The binder covers a largely helical surface of its target, the putative flagellar modification protein FlaG/FlmH from Helicobacter, where hydrophobic side chains lie among polar and charged ones. Every structure and outcome here is computed, and none has been tested by experiment.

Target sequence: MAKIFCFAGMDAINFIDLSEEEIFQVLAFRNHPEISRWMYDASPISLQRHLQFLENLKHSASSCYWLFKKEGQALGVGSITRRNFSHKSAHFGLYKNPNERRAGDGILQFLEHIAFDHLGLHSVVLEVMEENQRAIACYERNGFVRTGTLQEYVFVNQQYQDVFIYGKINPQHSPSCSRD

Starting binder, with three helices: FEETPEELIMIFAELIEKKEKGELTPEEEELYEKLRRVLKNLARDYRASGGNGDVMEALWAKYRNQ

Co-folded model of the target and the binder:
């Protein structure tokens, strides 16, 4: 099985195959305040929990995580989780290297490539806090559609805020590709 | 080191990016090499121990004072 995916000048390195330096890089991205503030659990992840998580991924059939790189530069992390093999559905997650200005579109497009072209999934969904307008804009310009709202689902900055659900259907599976 | 492993990992990740761009100063190169060894040894020994949280605290106490 291929250790690395390649797409649009980028490489996707599976978390089970991260180098020693890459293991620390992805933890630093996740714990960076500009990234962690958008996570359901905003507290920093300990090195111990991170190493245990990486070990557990070796035995997961339903969850995969990748470090995305372009020209040797780490762009960020993307994931396909909660994979349902009968319904061909999964959840997307992503967080970028906080130092990379425009990494979000590339990571999202690579995840779609893996999900739709390699894994043959029919549908994907993701969840985003309503105040994360940069991420929302990224999803919308890449053809994701808001399909739901989890009303007042998170408590952050001493207030409740909504979480939006965005989804996308595999374009190769959609009959709408044949109209007009 | 007076910092936690997690704080040092934040510093190390910045040094990795500078190294990839050829932008490390001599002082930063020295810090990069020291952090690389300490964090590598910590992670290696933690995994060899079977991954117990109590072991991580003991290992860090060992390596922070090297």
């Amino acid at each position: 099985m291929a250790k690395i995916f390649c797409f649009a000048g980028m490489d996707a390195i599976n978390f089970i195959d991260l180098s020693e330096e890459e293991i620390f890089q992805v933890l630093a991205f996740r714990n960076h305040p500009e990234i962690s503030r958008w996570m359901y659990d905003a507290s920093p992840i300990s090195l111990q929990r991170h190493l245990q998580f990486l070990e557990n991924l070796k035995h997961s059939a339903s969850s995969c995580y990748w470090l995305f790189k372009k020209e040797g530069q780490a762009l960020g992390v993307g994931s396909i989780t909660r994979r349902n093999f009968s319904h061909k559905s999964a959840h997307f997650g992503l967080y970028k290297n906080p130092n990379e200005r425009r990494a979000g579109d590339g990571i999202l497009q690579f995840l779609e490539h893996i999900a739709f072209d390699h894994l043959g999934l029919h549908s994907v969904v993701l969840e985003v806090m309503e105040e994360n307008q940069r991420a929302i804009a990224c999803y919308e310009r890449n053809g994701f559609v808001r399909t739901g709202t989890l009303q007042e689902y998170v408590f952050v900055n001493q207030q409740y805020q909504d979480v939006f659900i965005y989804g996308k259907i595999n374009p190769q599976h959609s009959p709408s590709c044949s109209r007009d | 080191f007076e910092e936690t492993p997690e704080e040092l990992i934040m510093i190390f990740a910045e040094l990795i990016e500078k190294k990839e761009k050829g932008e490390l100063t001599p002082e930063e190169e020295e810090l990069y090499e020291k952090l690389r060894r300490v964090l590598k040894n910590l992670a290696r020994d933690y995994r060899a121990s079977g991954g117990n949280g109590d072991v991580m605290e003991a290992l860090w106490a060992k390596y922070r004072n090297q």

Each trial mutates the binder and is compared with the best design so far. Mutations carry forward only where stated.

Q: Binder Pro5 grazes target Leu47, and binder Arg36 grazes target Glu21. Does changing proline 5 to lysine and arginine 36 to histidine favour binding or disfavour it?

A: It is predicted to disfavour it strongly, leaving no reliable bound structure. Histidine may lose an attraction to the glutamate, but such light contacts hardly explain the result.

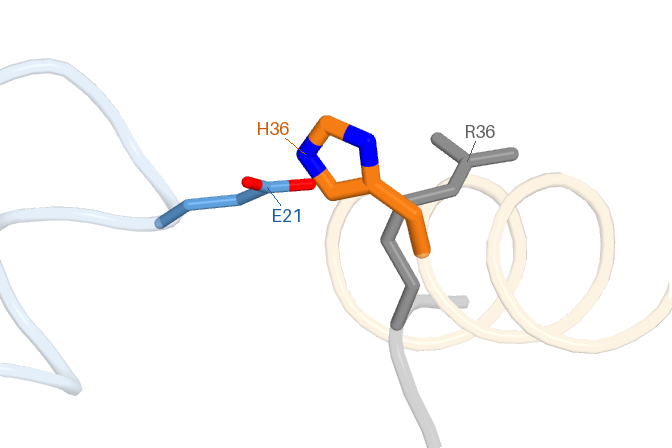
Arginine 36 to histidine is overlaid on the earlier pose beside target Glu21, with the old side chain gray, the new one orange and target residues blue. Here and below, any dashes link polar atoms that lie close in one sampled model; the text goes by what most predictions agree on, which may be fewer bonds.

Q: Binder Phe12 rests against target Glu21 and Phe24, and binder Leu39 also meets Phe24. Would phenylalanine 12 to tyrosine and leucine 39 to valine strengthen the grip?

A: No, the modelled grip is far weaker, and the binder's placement becomes uncertain. The added hydroxyl may suit this hydrophobic spot poorly, or valine may be too short.

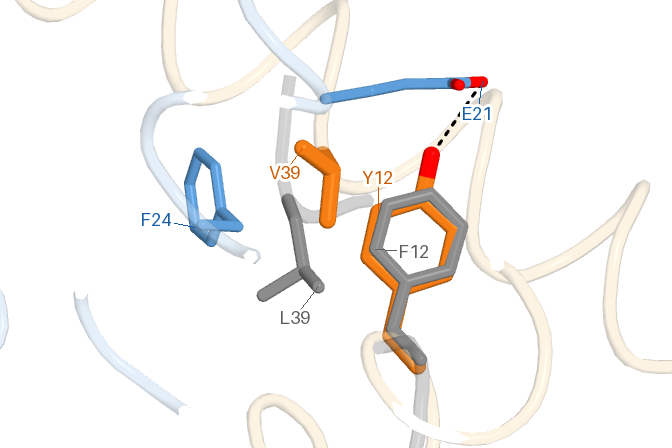
Phenylalanine 12 to tyrosine and leucine 39 to valine appear with target Glu21 and Phe24.

Q: Binder Met10 lies against target Ala28, Asn31 and His32, and binder Lys40 against target Glu20. Do methionine 10 to glutamine and lysine 40 to glutamate favour or disfavour binding?

A: They heavily disfavour predicted binding, and no dependable pose emerges. Glutamine is more polar than methionine, and the new glutamate could repel the target's.

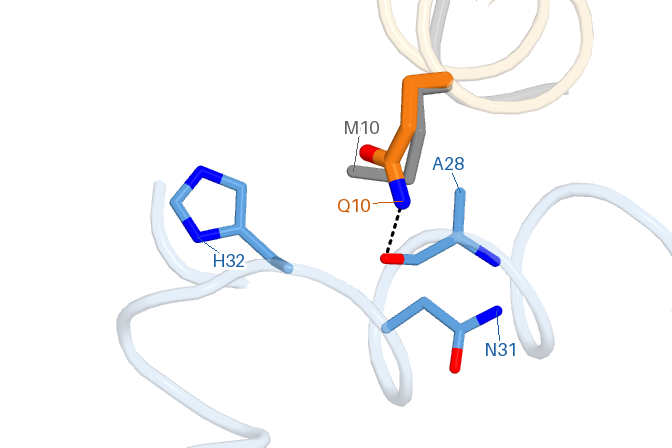
Methionine 10 to glutamine appears with target Ala28, Asn31 and His32.

Q: Binder Glu20 brushes target Gln25, Gly72 and Gln73, while binder Ser49 has no lasting contact. Is it true that glutamate 20 to arginine and serine 49 to alanine would leave binding unaffected?

A: No, predicted binding rises, and both join the best design so far. Binder Arg20 settles against target Gly72 and Gln73 and hydrogen-bonds to the latter. Its reach and charge probably suit this acidic neighbourhood, though alanine, still out of contact, could help by steadying its helix.

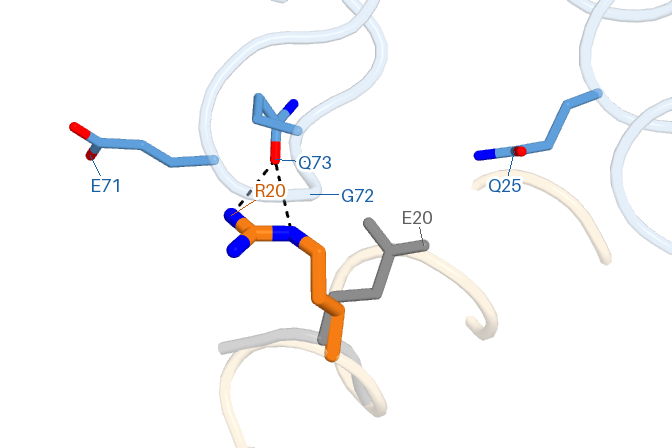
Glutamate 20 to arginine appears with target Gln25, Glu71, Gly72 and Gln73.

Q: Binder Ile9 contacts target Phe24, Leu27, Ala28 and Leu47. Binder Met10 meets target Ala28, Asn31 and His32, and binder Arg36 skims target Glu21. What is the expected effect of isoleucine 9 to alanine, methionine 10 to tyrosine and arginine 36 to glutamate?

A: They are expected to diminish binding greatly. Alanine keeps only target Phe24, tyrosine keeps only target His32, and glutamate sits near the like-charged target Glu21. Thinner packing and repulsion probably both contribute.

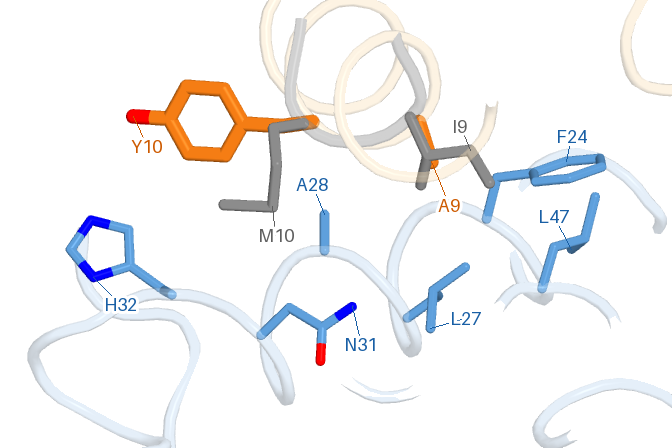
Isoleucine 9 to alanine and methionine 10 to tyrosine appear with target Phe24, Leu27, Ala28, Asn31, His32 and Leu47.

Q: Binder Met10 touches target Ala28, Asn31 and His32, while binder Leu39 and Lys40 touch target Phe24 and Glu20 respectively. Does combining methionine 10 to tyrosine, leucine 39 to valine and lysine 40 to asparagine favour binding?

A: It sharply disfavours it in the model, which cannot place the binder with confidence. A rigid ring may fit worse than methionine, while the two shorter side chains may miss their partners.

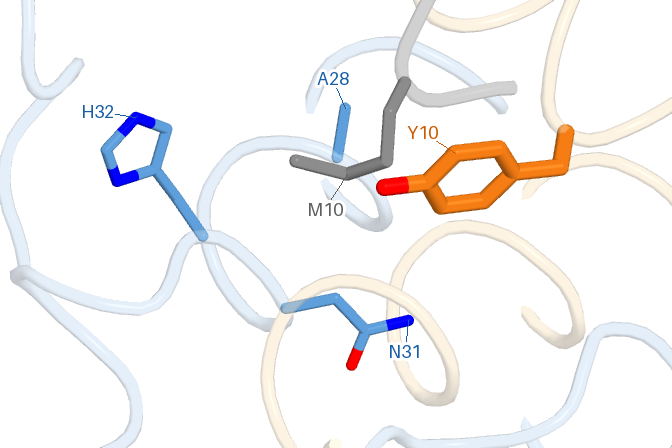
Methionine 10 to tyrosine is overlaid on the earlier pose with target Ala28, Asn31 and His32.

Q: Binder Phe12 contacts target Glu21 and Phe24, while binder Lys34 and Gly50 have no regular partner. Would phenylalanine 12 to leucine, lysine 34 to arginine and glycine 50 to arginine strengthen the grip?

A: Yes, the predicted grip strengthens, and all three enter the best design so far. Leucine keeps target Phe24 and leaves Glu21. Binder Arg50 brushes target Glu55, binder Arg34 makes no steady contact, and binder Arg47 now lies near the like-charged target Lys58. A smaller hydrophobic residue or added positive charge may help, but the contacts single out no cause.

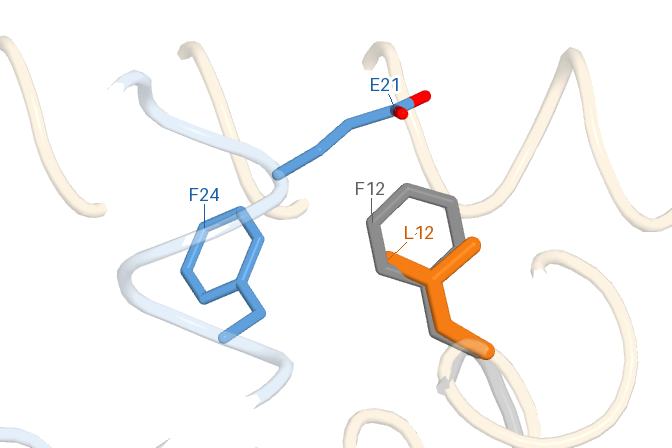
Phenylalanine 12 to leucine appears with target Glu21 and Phe24.

Q: Binder Arg20 hydrogen-bonds to target Gln73, and binder Leu39 leans on target Phe24. Do arginine 20 to tryptophan and leucine 39 to lysine favour or disfavour binding?

A: They strongly disfavour computed binding, with no trustworthy pose. The hydrogen bond is probably lost, and a charge against a phenyl ring is likely costly.

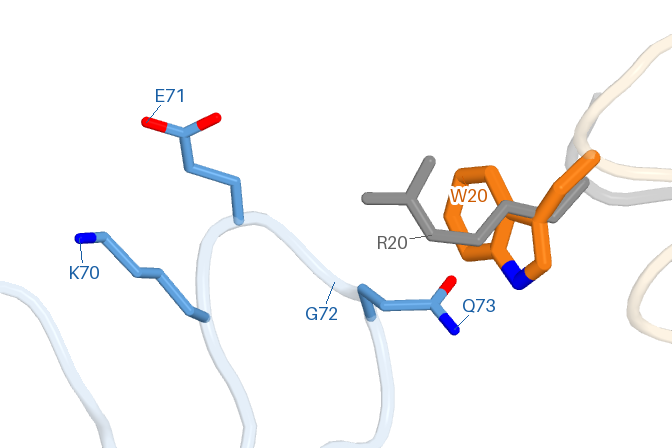
Arginine 20 to tryptophan is overlaid on the earlier pose with target Lys70, Glu71, Gly72 and Gln73.

Q: Binder Arg44 has no consistent contact, and binder Met56 touches target Leu47 and Gln48. Is it true that arginine 44 to glutamate and methionine 56 to aspartate would leave binding unaffected?

A: Yes, predicted binding is essentially unchanged, and neither is kept. Glutamate stays out of contact, while aspartate gives up target Leu47 but hydrogen-bonds to Gln48. Binder Tyr46 picks up that leucine, and binder Arg47 no longer sits close to target Lys58, so gains may offset the loss.

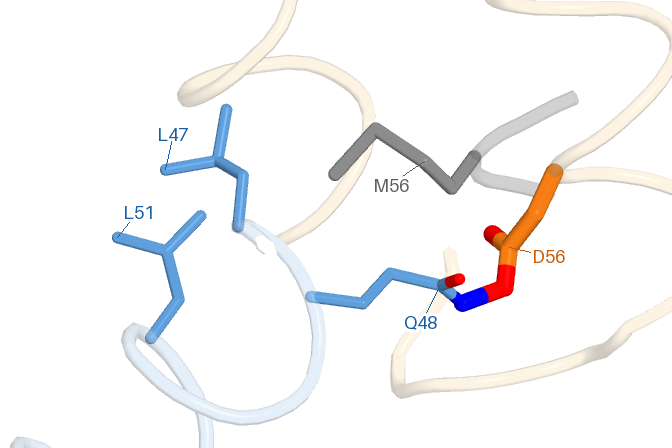
Methionine 56 to aspartate appears with target Leu47, Gln48 and Leu51.

Q: Binder Leu39 sits on target Phe24, and binder Leu42 on target Leu47. What should we expect from leucine 39 to phenylalanine and leucine 42 to asparagine?

A: Expect much weaker binding. Both new residues touch target Leu47, and the ring still meets Phe24. However, binder Glu6 loses target Ser46 and Leu47, and binder Ala43 loses Phe24. Extra bulk and a polar amide may disturb the fit more than a new salt bridge, from binder Arg36 to target Glu20, can repay.

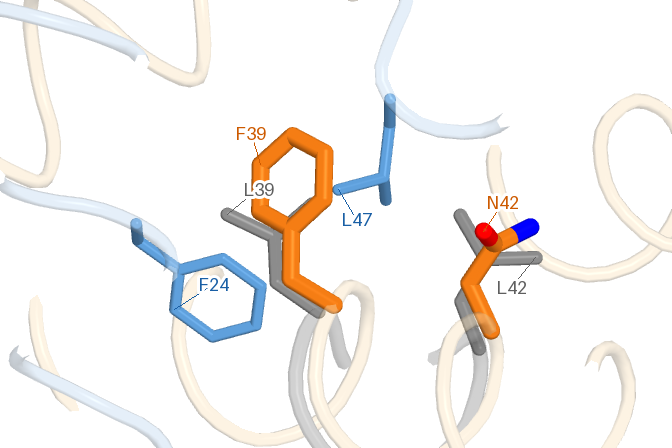
Leucine 39 to phenylalanine and leucine 42 to asparagine appear with target Phe24 and Leu47.

Q: Binder Glu17 lies near the like-charged target Glu100, binder Leu39 meets target Phe24, and binder Asn52 grazes target Gln48. Does changing glutamate 17 to asparagine, leucine 39 to tyrosine and asparagine 52 to lysine favour binding?

A: It is predicted to disfavour it greatly. Asparagine only skims target Gln73 and Asn99, and lysine finds no steady partner. Tyrosine reaches target Phe24 and Leu47, but binder Leu12 and Ala43 lose target Phe24 and Leu51 respectively. Again, a ring may crowd its neighbours.

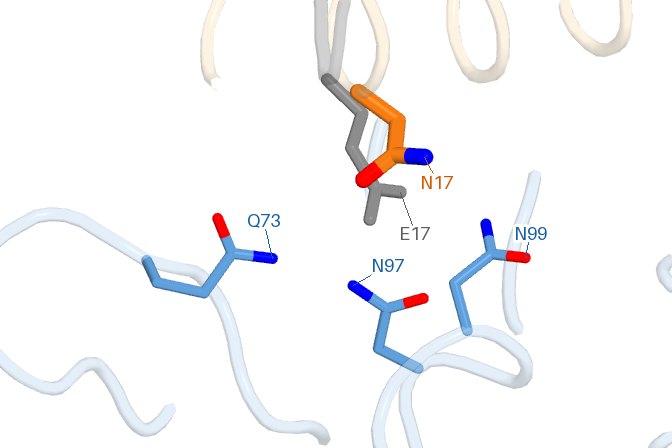
Glutamate 17 to asparagine appears with target Gln73, Asn97 and Asn99.

Q: Binder Tyr32 hydrogen-bonds to target Glu21, and binder Leu39 covers target Phe24. Would tyrosine 32 to asparagine and leucine 39 to glutamate strengthen the grip?

A: No, the computed grip weakens drastically, and no convincing complex forms. Asparagine is probably too short for the bond, and glutamate would bring an acid to a hydrophobic spot flanked by acids.

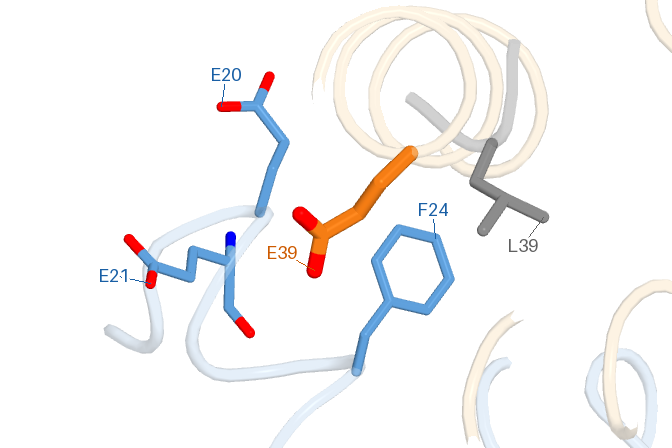
Leucine 39 to glutamate appears with target Glu20, Glu21 and Phe24.

Q: Binder Arg20 bonds to target Gln73, binder Leu39 touches target Phe24, and binder Gly53 brushes target Gln48. Do arginine 20 to leucine, leucine 39 to glutamate and glycine 53 to leucine favour or disfavour binding?

A: They severely disfavour predicted binding, and the pose is unresolved. A leucine side chain cannot hydrogen-bond as arginine does, though the acid at binder position 39 might be enough to explain the loss.

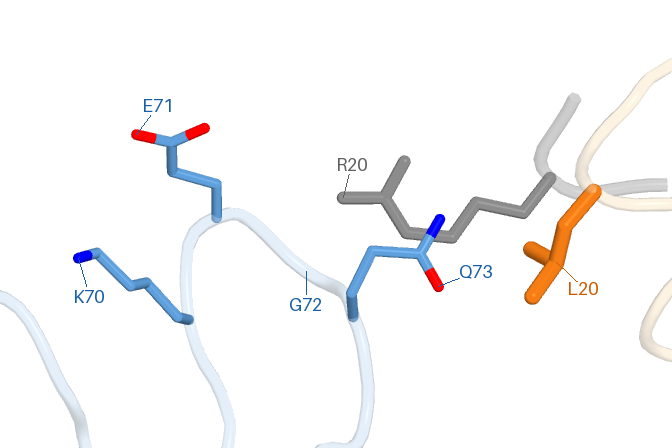
Arginine 20 to leucine appears with target Lys70, Glu71, Gly72 and Gln73.

Q: Binder Leu42 contacts target Leu47, and binder Ala43 nestles against target Phe24 and Leu51. Is it true that leucine 42 to arginine and alanine 43 to glutamate would leave binding unaffected?

A: No, modelled binding drops steeply. Arginine merely grazes target Leu47, and glutamate keeps only Leu51. Despite some new contacts elsewhere, binder Glu6 loses its partners and binder Ile9 leaves target Phe24. Long, charged side chains probably prise this hydrophobic patch apart.

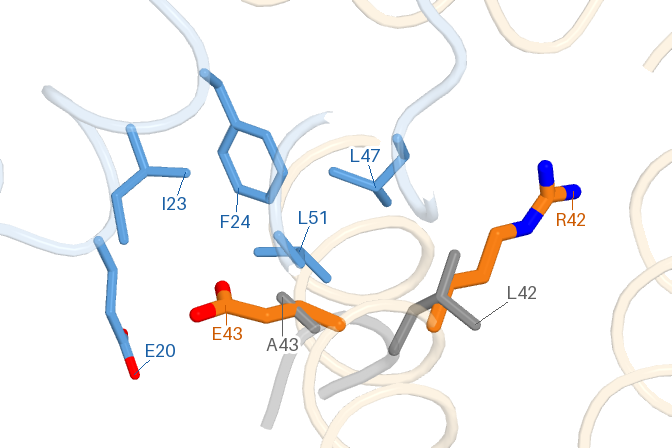
Alanine 43 to glutamate and leucine 42 to arginine appear with target Glu20, Ile23, Phe24, Leu47 and Leu51.

Q: Binder Tyr32 bonds to target Glu21, and binder Leu42 rests on target Leu47. What is the expected effect of tyrosine 32 to histidine and leucine 42 to glutamate?

A: They are expected to diminish binding greatly. Histidine keeps the hydrogen bond and glutamate still touches the leucine, but the binder shifts and its Met56 loses target Leu47 and Gln48. Burying a charge, or bonding through a shorter side chain, may force the move.

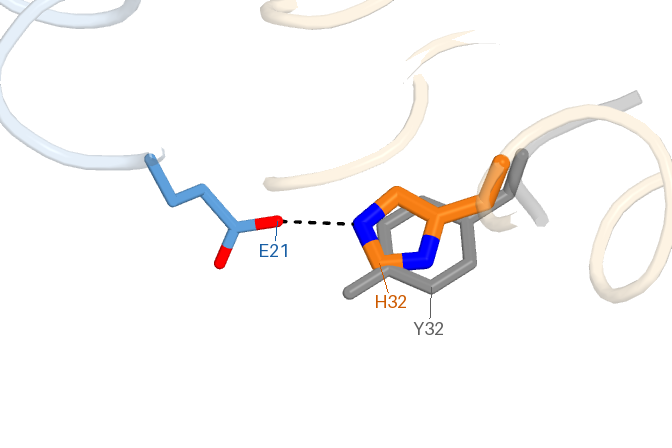
Tyrosine 32 to histidine appears with target Glu21.

Q: Binder Glu6 touches target Ser46 and hydrogen-bonds to the backbone of Leu47. Binder Ile9 contacts target Phe24, Ala28 and Leu47, and binder Leu39 shares Phe24. Does changing glutamate 6 to valine, isoleucine 9 to arginine and leucine 39 to methionine favour binding?

A: It strongly disfavours predicted binding, leaving no credible pose. Valine's side chain cannot accept the hydrogen bond, and arginine probably suits the hydrophobic patch poorly. Methionine's share is unknown.

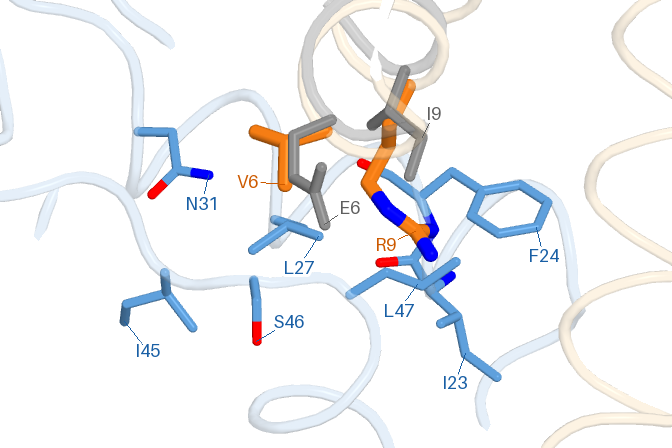
Isoleucine 9 to arginine and glutamate 6 to valine are overlaid on the earlier pose with target Ile23, Phe24, Leu27, Asn31, Ile45, Ser46 and Leu47.

Q: Binder Ile16 meets target Glu21 and Gln25, binder Tyr32 bonds to Glu21, and binder Arg47 lies on target Leu51 near Lys58. Would isoleucine 16 to leucine, tyrosine 32 to valine and arginine 47 to tryptophan strengthen the grip?

A: No, the modelled grip is far weaker, with no secure placement. Losing tyrosine's hydrogen bond or adding a bulky ring may outweigh any relief from repulsion by the target lysine.

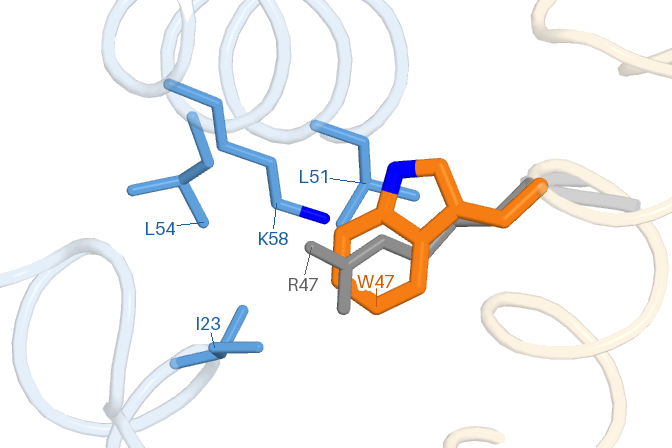
Arginine 47 to tryptophan appears with target Ile23, Leu51, Leu54 and Lys58.

Q: Binder Glu17 is near target Glu100, binder Lys40 forms a salt bridge with target Glu20, and binder Tyr46 covers target Gln48 and Leu51. Do glutamate 17 to lysine, lysine 40 to arginine and tyrosine 46 to threonine favour or disfavour binding?

A: They heavily disfavour predicted binding. Lysine touches target Asn99, arginine meets target Glu20 without the salt bridge, and threonine keeps only target Leu51. The backbone of binder Gly51 gains a hydrogen bond to target Gln48, apparently too little to replace the bridge and the ring.

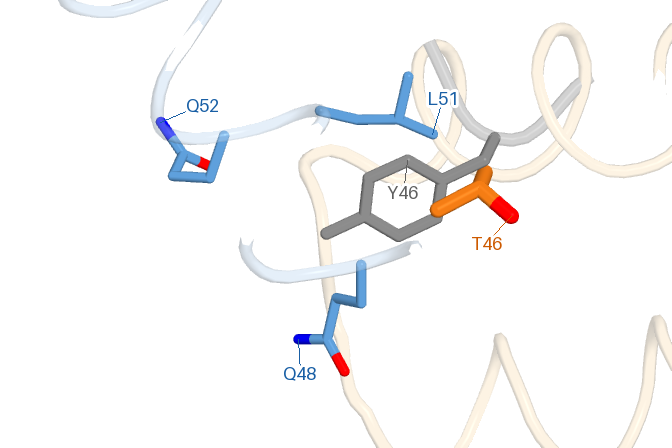
Tyrosine 46 to threonine appears with target Gln48, Leu51 and Gln52.

The best design overall comes from trial 7. It carries phenylalanine 12 to leucine, glutamate 20 to arginine, lysine 34 to arginine, serine 49 to alanine and glycine 50 to arginine. It has a confidently modelled interface and is predicted to bind far better than the start.

Final binder: FEETPEELIMILAELIEKKRKGELTPEEEELYERLRRVLKNLARDYRAARGNGDVMEALWAKYRNQ

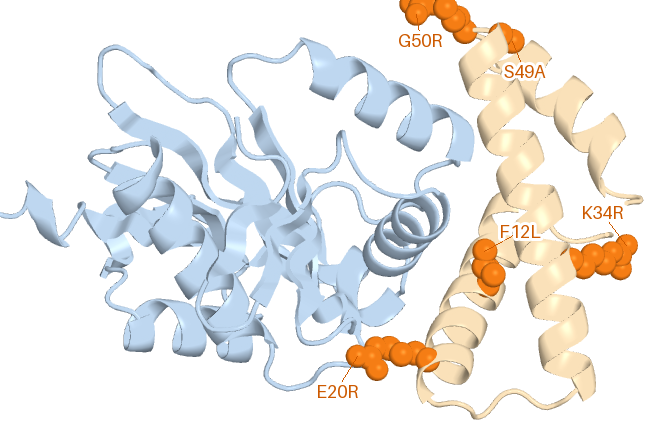
The whole final complex shows the target in pale blue and the binder in pale orange, with side chains that differ from the start as orange spheres.

Because mutations always came in groups, advice about single positions is inference. The predictions favour snug hydrophobic cover of target Phe24, Ala28, Leu47 and Leu51 by binder Ile9, Met10, Leu12, Leu39, Leu42, a small Ala43 and an aromatic Tyr46. Around that centre, they favour salt bridges from binder Arg36 to target Glu21 and from binder Lys40 to target Glu20. They also favour hydrogen bonds from binder Tyr32 to target Glu21, binder Arg20 to target Gln73, and binder Glu6 to the backbone of target Leu47. Binder positions 44 and 56 appear more tolerant.

The predictions argue against charged or polar groups in the hydrophobic centre, shortening the side chains that fill it, and placing acids opposite target Glu20 and Glu21. Binder Leu39 looks especially worth keeping, since every design that replaced it, whether with a smaller, larger, more flexible or charged residue, fared far worse in the models.